# Reading a nanobody's interface on an alpha/beta fold hydrolase, mutation by mutation

The target is a bacterial alpha/beta fold hydrolase, possibly one domain of a longer protein. The binder is a nanobody.

Target sequence: MSATPTYQTVSVPDSRTGSTIDVFYRDAGHKDAPVVLLLHGFPTSSHQYRGIISRLADKYRVVAPDLPGFGFSGAPEANTFAYTFDHLAEVVESFTDTIALNRYALYVFDYGAPVGFRLAASRPERVSALISQNGMHTRKVSVRAGIRFAPTGKRQRTRTATISARS

Starting nanobody: QVQLQESGGGLVQAGGSLRLSCKASGITSSINSTTWYRQAPGKERELVALIDTEGLPATVDSVKGRFTISRDNVQNTVYLEMNNLKPEDTAVYYCNAASLRRRAEYWGQGTQVTVSS

Residues are numbered sequentially along each chain, not by an antibody scheme. Structures and outcomes alike are computed, not measured: a model judged whether each change strengthens, weakens or preserves binding. Each trial mutates the running best, the strongest predicted design so far.

## CDR2 and CDR3 across P114, D86 and R118

Q: Trial 1. Up, down or flat: how does the L50E + A104E variant affect predicted binding?

A: Down, by a large margin, so the running best stays. In CDR2, L50 packs on the target's P114; in CDR3, A104 only grazes the target's F42. With both glutamates, the model finds no dependable placement. A likely factor is that a charge suits nonpolar P114 poorly, but the two mutations aren't separated.

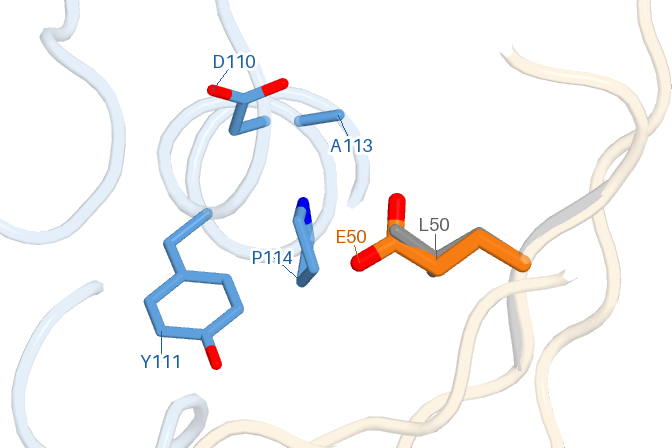
The L50E mutation, with the old side chain gray, the new one orange and target residues D110, Y111, A113 and P114 blue. Throughout, dashed lines are the polar contacts of just the one model drawn; the text counts only contacts that most of the models share.

Q: Trial 2. Does combining L50N, E54Y and S99I impair predicted binding?

A: Yes, it is badly impaired in the model, and the running best is kept. L50 loses its leucine again. E54, also in CDR2, forms a salt bridge with the target's R118 while sitting near the like-charged D86. Tyrosine cannot keep that salt bridge, which may contribute. S99 in CDR3 has no steady target contact. The new pose is too uncertain to read.

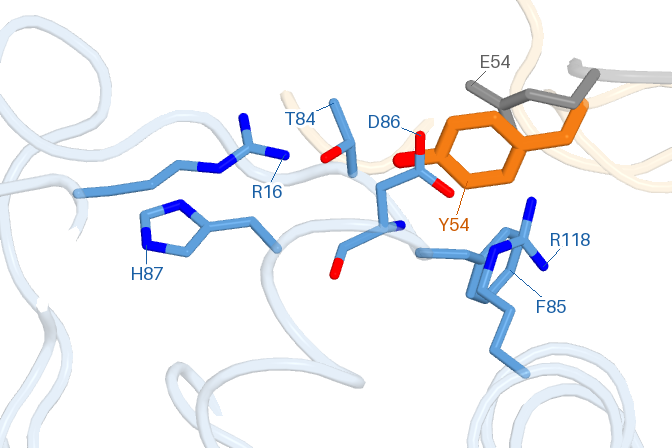
The E54Y mutation in CDR2, shown with target residues R16, T84, F85, D86, H87 and R118.

Q: Trial 3. Is E54N + S99G + R101Y expected to be affinity-enhancing or affinity-reducing?

A: Expected to be strongly reducing; nothing is carried forward. Asparagine is polar but uncharged, so E54's salt bridge with the target's R118 goes, a plausible part of the loss. In CDR3, R101 packs on the target's A78 and Y83, and tyrosine replaces it. No reliable pose shows what the new side chains do, and the three effects stay tangled.

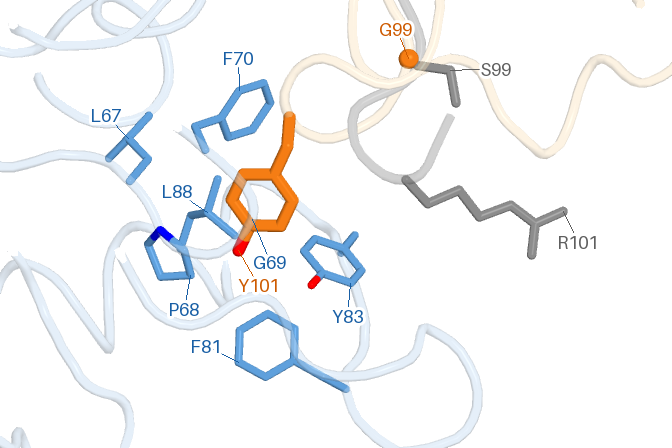
The R101Y and S99G mutations in CDR3, near target residues L67, P68, G69, F70, F81, Y83 and L88.

## CDR3 at Y111, CDR2 at F85 and P114

Q: Trial 4. Up, down or flat: what does A98Q alone do to predicted binding?

A: Down, and far down; A98 stays. This CDR3 alanine packs on the target's Y111. Glutamine is larger and polar, and the model no longer places the binder with confidence. Polarity against the aromatic ring is a reasonable suspect, though the lost pose leaves that unproven.

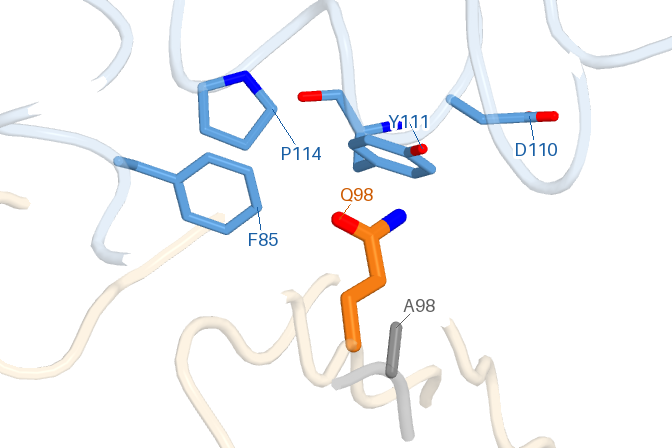
The A98Q mutation in CDR3, with target residues F85, D110, Y111 and P114.

Q: Trial 5. Does the D52T + E54F + A104S variant impair predicted binding?

A: Yes, severely, and the running best is unchanged. D52 and E54 in CDR2 both form salt bridges with the target's R118, and D52 also packs on F85. Threonine and phenylalanine remove both negative charges, which probably leaves R118 without a partner. A104S changes a residue with little contact. The trial cannot say which mutation costs most.

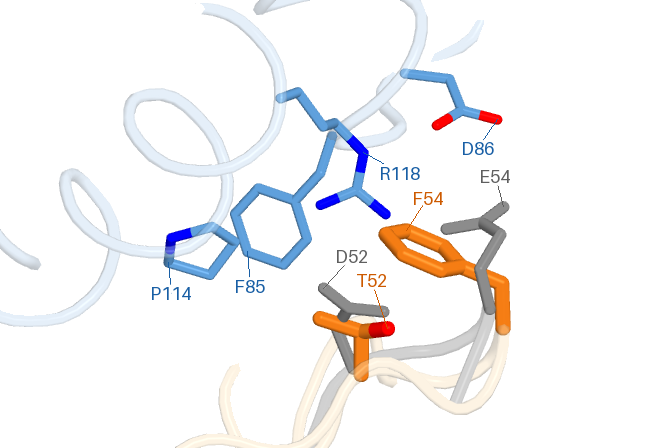
The E54F and D52T mutations in CDR2, facing target residues F85, D86, P114 and R118.

Q: Trial 6. Is L50A, on its own, expected to be affinity-enhancing or affinity-reducing?

A: Expected to be reducing, by a large margin, so L50 remains. Here the change at position 50 stands alone. Alanine is still nonpolar but much smaller, so it likely fills less of the space against the target's P114. Confidence in the pose is lost here too.

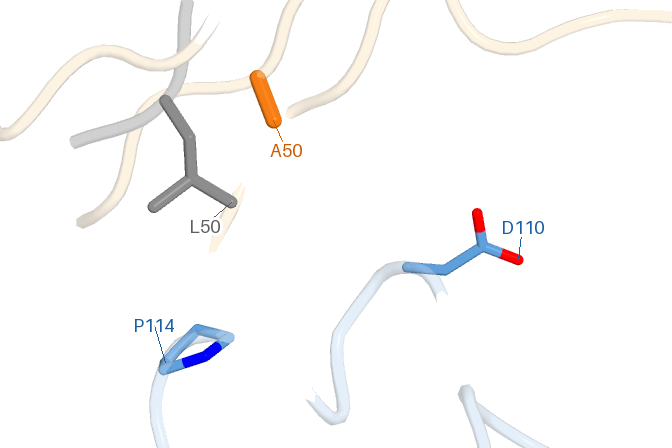
The L50A mutation in CDR2, beside target residues D110 and P114.

## CDR3 at G69, CDR2 at R118

Q: Trial 7. Up, down or flat: how does R103H affect predicted binding?

A: Down, heavily; R103 is retained. This CDR3 arginine packs on the target's G69 and F70, and its side chain hydrogen-bonds to the backbone of G69. Histidine is shorter and less reliably charged, so it may not replace both contacts. The model offers no trustworthy pose to check this.

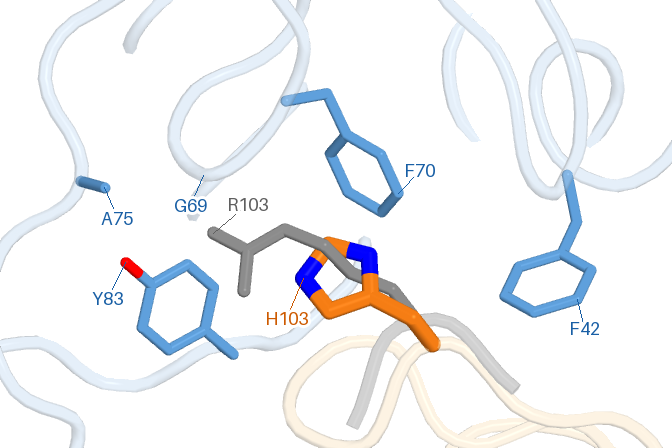
The R103H mutation in CDR3, with target residues F42, G69, F70, A75 and Y83.

Q: Trial 8. Does D52N + L56I impair predicted binding?

A: Yes, the predicted loss is large, and neither mutation is kept. Asparagine is close to aspartate in size but has no charge, so D52's salt bridge with the target's R118 cannot survive, a likely cost. L56, further along CDR2, packs on the target's S167, and isoleucine is a modest change of shape. Its share is unknown, as the pose is unresolved.

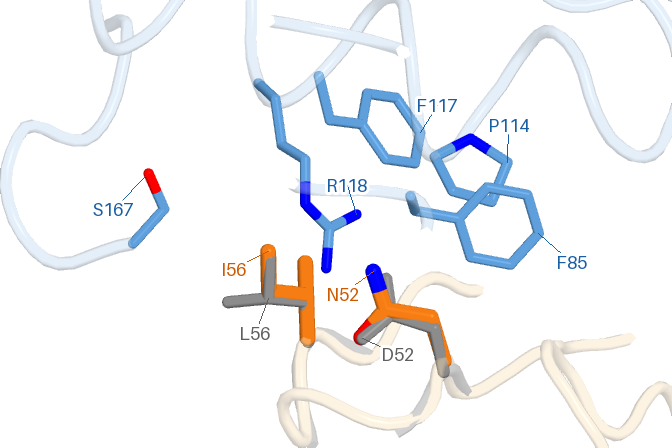
The D52N and L56I mutations in CDR2, near target residues F85, P114, F117, R118 and S167.

Q: Trial 9. Is L50F + D52E expected to be affinity-enhancing or affinity-reducing?

A: Expected to be strongly reducing, leaving the running best in place. Phenylalanine stays nonpolar at the target's P114, and glutamate keeps the negative charge facing R118. Both are bulkier than what they replace, so size may matter here as well as charge. Without a confident pose, the contacts can't settle it.

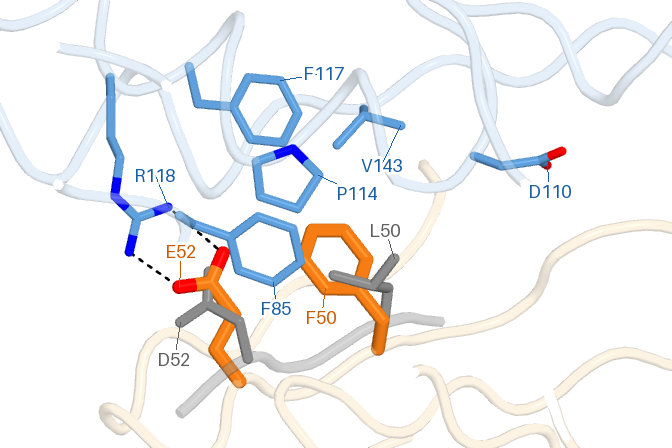
The D52E and L50F mutations in CDR2, with target residues F85, D110, P114, F117, R118 and V143.

Q: Trial 10. Up, down or flat: what does D52E + L100I do to predicted binding?

A: Down, plainly, and the running best holds. D52E returns with a different partner. L100, in CDR3, packs on six target residues: F70, Y83, T84, F85, L88 and Y111. Isoleucine is equally nonpolar but branches differently. The contacts don't explain the loss, since the variant's pose is unreliable.

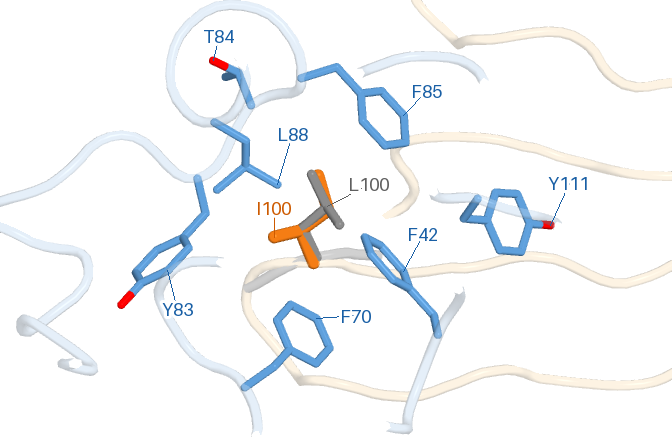
The L100I mutation in CDR3, among target residues F42, F70, Y83, T84, F85, L88 and Y111.

## CDR3 along Y111, F42 and Y83

Q: Trial 11. Does the A98L + R101A + A104L variant impair predicted binding?

A: No, predicted binding improves, and all three mutations join the running best. L98 keeps the packing on the target's Y111 and adds F42, as a larger nonpolar side chain plausibly could. A101 gives up A78 but still touches Y83. L104 touches F42 as lightly as alanine did. The credit belongs to the set, not to any one member.

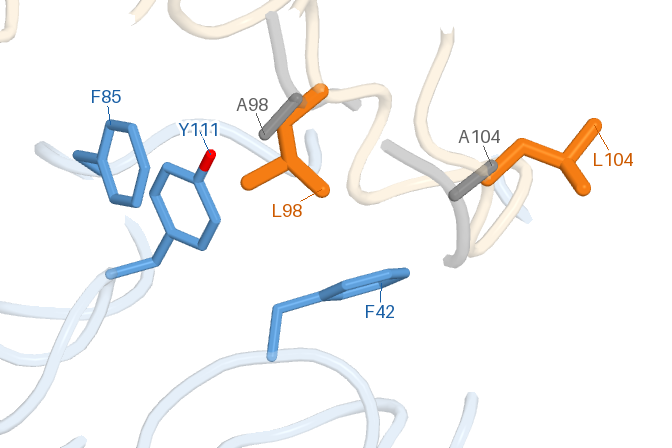
The A98L and A104L mutations in CDR3, beside target residues F42, F85 and Y111.

Q: Trial 12. Is L50D + N96E expected to be affinity-enhancing or affinity-reducing?

A: Expected to be strongly reducing; both residues revert. In the running best, L50 packs on the target's Y111 as well as P114, and N96 in CDR3 hydrogen-bonds to Y111. Two new negative charges arrive beside that surface, and at position 50 the charge probably suits it badly. The model can't place the variant securely.

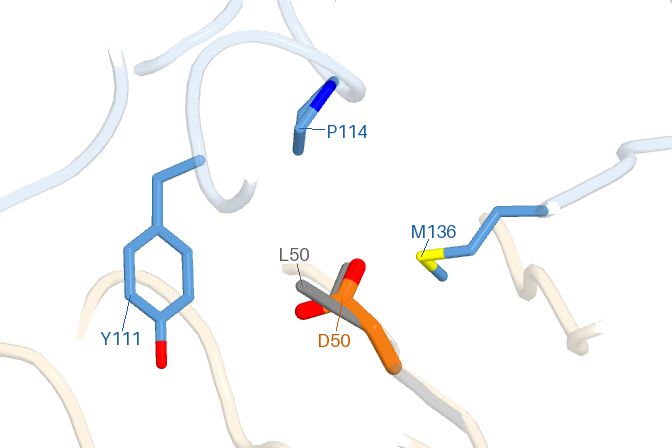
The L50D mutation in CDR2, with target residues Y111, P114 and M136.

Q: Trial 13. Up, down or flat: how does T28V + L98I + R103I affect predicted binding?

A: Down, by a wide margin, so none is adopted. T28 in CDR1 has no steady target contact, and L98I swaps one nonpolar side chain for another. R103I removes a charged, hydrogen-bonding side chain from the target's G69, which may be the costlier change. That remains a guess, with three mutations together and no firm pose.

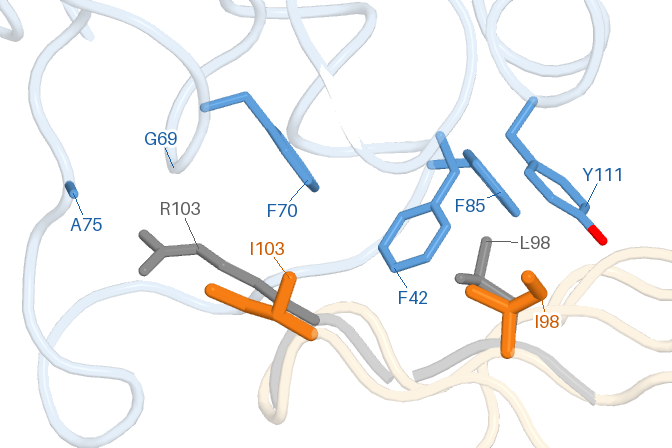
The R103I and L98I mutations in CDR3, near target residues F42, G69, F70, A75, F85 and Y111.

Q: Trial 14. Does A58V + S99D + L100V impair predicted binding?

A: Yes, plainly, and the running best stays. This time the pose is readable. V58 in CDR2 packs on the target's F117 and M136, where alanine had only light contact. D99 finds no steady partner. V100 keeps F70 and Y83 but loses T84, F85 and L88, likely because valine is smaller. R103 also stops packing on F70.

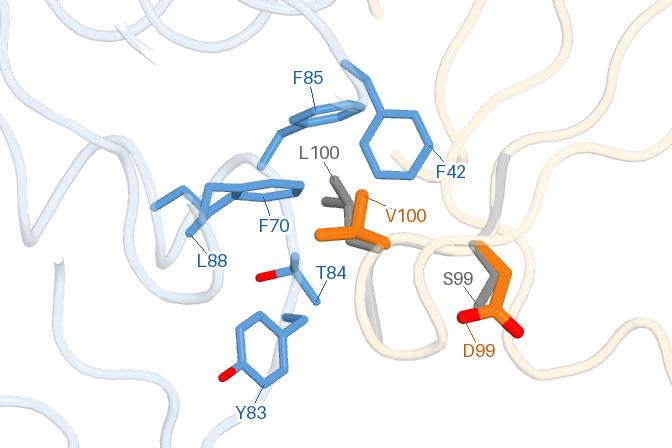
The L100V and S99D mutations in CDR3, with target residues F42, F70, Y83, T84, F85 and L88.

## CDR2 near F117, CDR1 near F85

Q: Trial 15. Is P57L + A58V expected to be affinity-enhancing or affinity-reducing?

A: Expected to be enhancing, and both mutations are carried forward. The pose shifts. Position 57 trades a backbone hydrogen bond to the target's T138 for leucine packing on T158, while V58 packs on F117. Nearby, L56 now packs on P114 and F117, and E54 hydrogen-bonds to T84. Contacts from L47 to M136 and T59 to H137 are lost. More nonpolar packing may outweigh them, but the pair shares the credit.

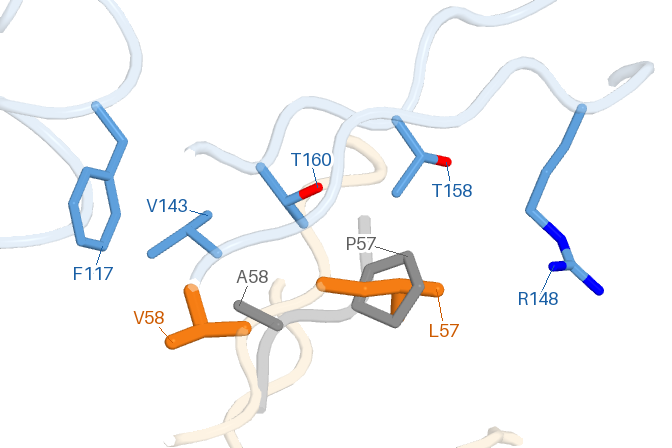
The P57L and A58V mutations in CDR2, near target residues F117, V143, R148, T158 and T160.

Q: Trial 16. Up, down or flat: what does S33A alone do to predicted binding?

A: Up, and A33 enters the running best. This CDR1 residue still packs on the target's F85 and now reaches Y111 too. Losing a polar hydroxyl plausibly suits these aromatic neighbors. The pose shifts again: T35 gains a hydrogen bond to Y111 and L56 packs on F149, while E54 loses its contacts with T84.

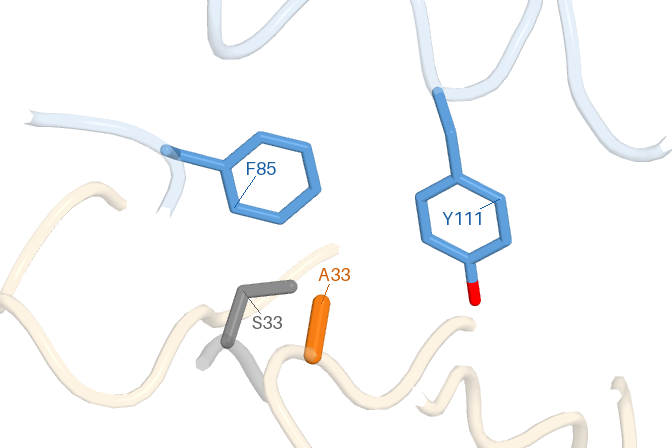
The S33A mutation in CDR1, facing target residues F85 and Y111.

Q: Trial 17. Does A33M impair predicted binding?

A: Yes, clearly, so A33 stays. M33 keeps F85 and Y111 and adds the target's P114, and E54 regains T84. But L50 loses its packing on both Y111 and P114, and T35 loses its hydrogen bond to Y111. The longer side chain probably crowds its neighbors, so its own extra contact doesn't pay.

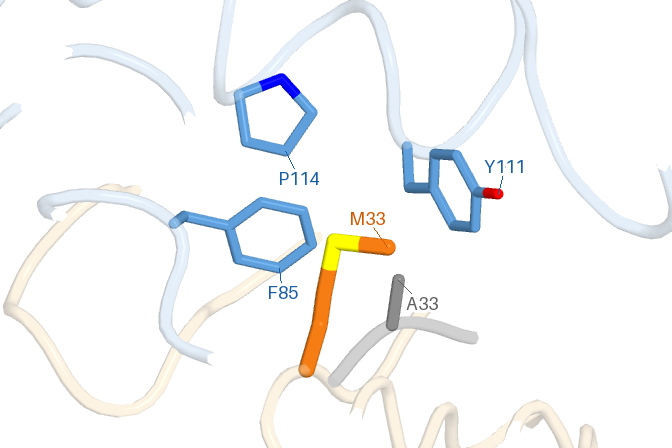
The A33M mutation in CDR1, with target residues F85, Y111 and P114.

Q: Trial 18. Is L50F + L100E expected to be affinity-enhancing or affinity-reducing?

A: Expected to be strongly reducing, and the running best is untouched. F50 returns in new company. L100E puts a charge where leucine packs on the target's F70, Y83, T84, F85 and L88, a poor match for a largely nonpolar surface. That may drive much of the loss, though the pose is unreliable and F50 may contribute.

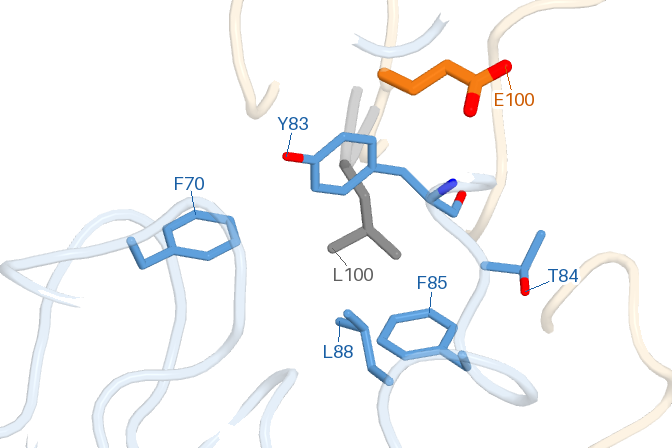
The L100E mutation in CDR3, among target residues F70, Y83, T84, F85 and L88.

## The whole interface

The overall best is the design from trial 16, carrying S33A, P57L, A58V, A98L, R101A and A104L. It is predicted to bind far better than the start, with a confident modelled interface.

Final nanobody: QVQLQESGGGLVQAGGSLRLSCKASGITSSINATTWYRQAPGKERELVALIDTEGLLVTVDSVKGRFTISRDNVQNTVYLEMNNLKPEDTAVYYCNALSLARRLEYWGQGTQVTVSS

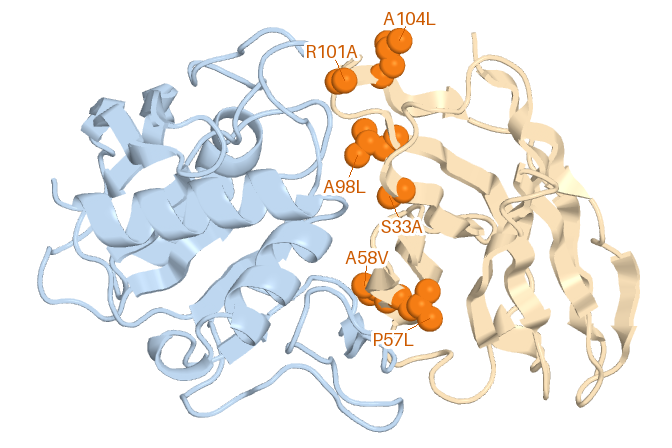
The whole final complex, with the target pale blue, the binder pale orange and the side chains that differ from the start as orange spheres.

What does this target want from a binder? The predictions favor a nonpolar core with charged residues around it. Position 50 should stay leucine, against the target's Y111 and P114: alanine alone fails there, and every polar, charged or aromatic replacement fails in company. Position 100 also favors leucine, at F70, Y83, T84, F85 and L88, though its substitutes were never tried alone.

Position 98 favors leucine near F42 and Y111. Glutamine alone is predicted to be harmful, and isoleucine sits in a losing set. Position 33 wants something small and nonpolar: alanine beats both serine and methionine in single-mutation trials.

For the target's R118, keep D52 and E54. Every variant that changes either is predicted to be worse, even with D52E preserving the charge, but always alongside other mutations. Keep R103 at G69, where histidine alone is costly. L57 and V58 look favorable as a pair, and A101 suggests that arginine is not needed there.

Avoid placing charge in the nonpolar core, trimming L50, or enlarging A33. A new contact helps little if its neighbors lose theirs.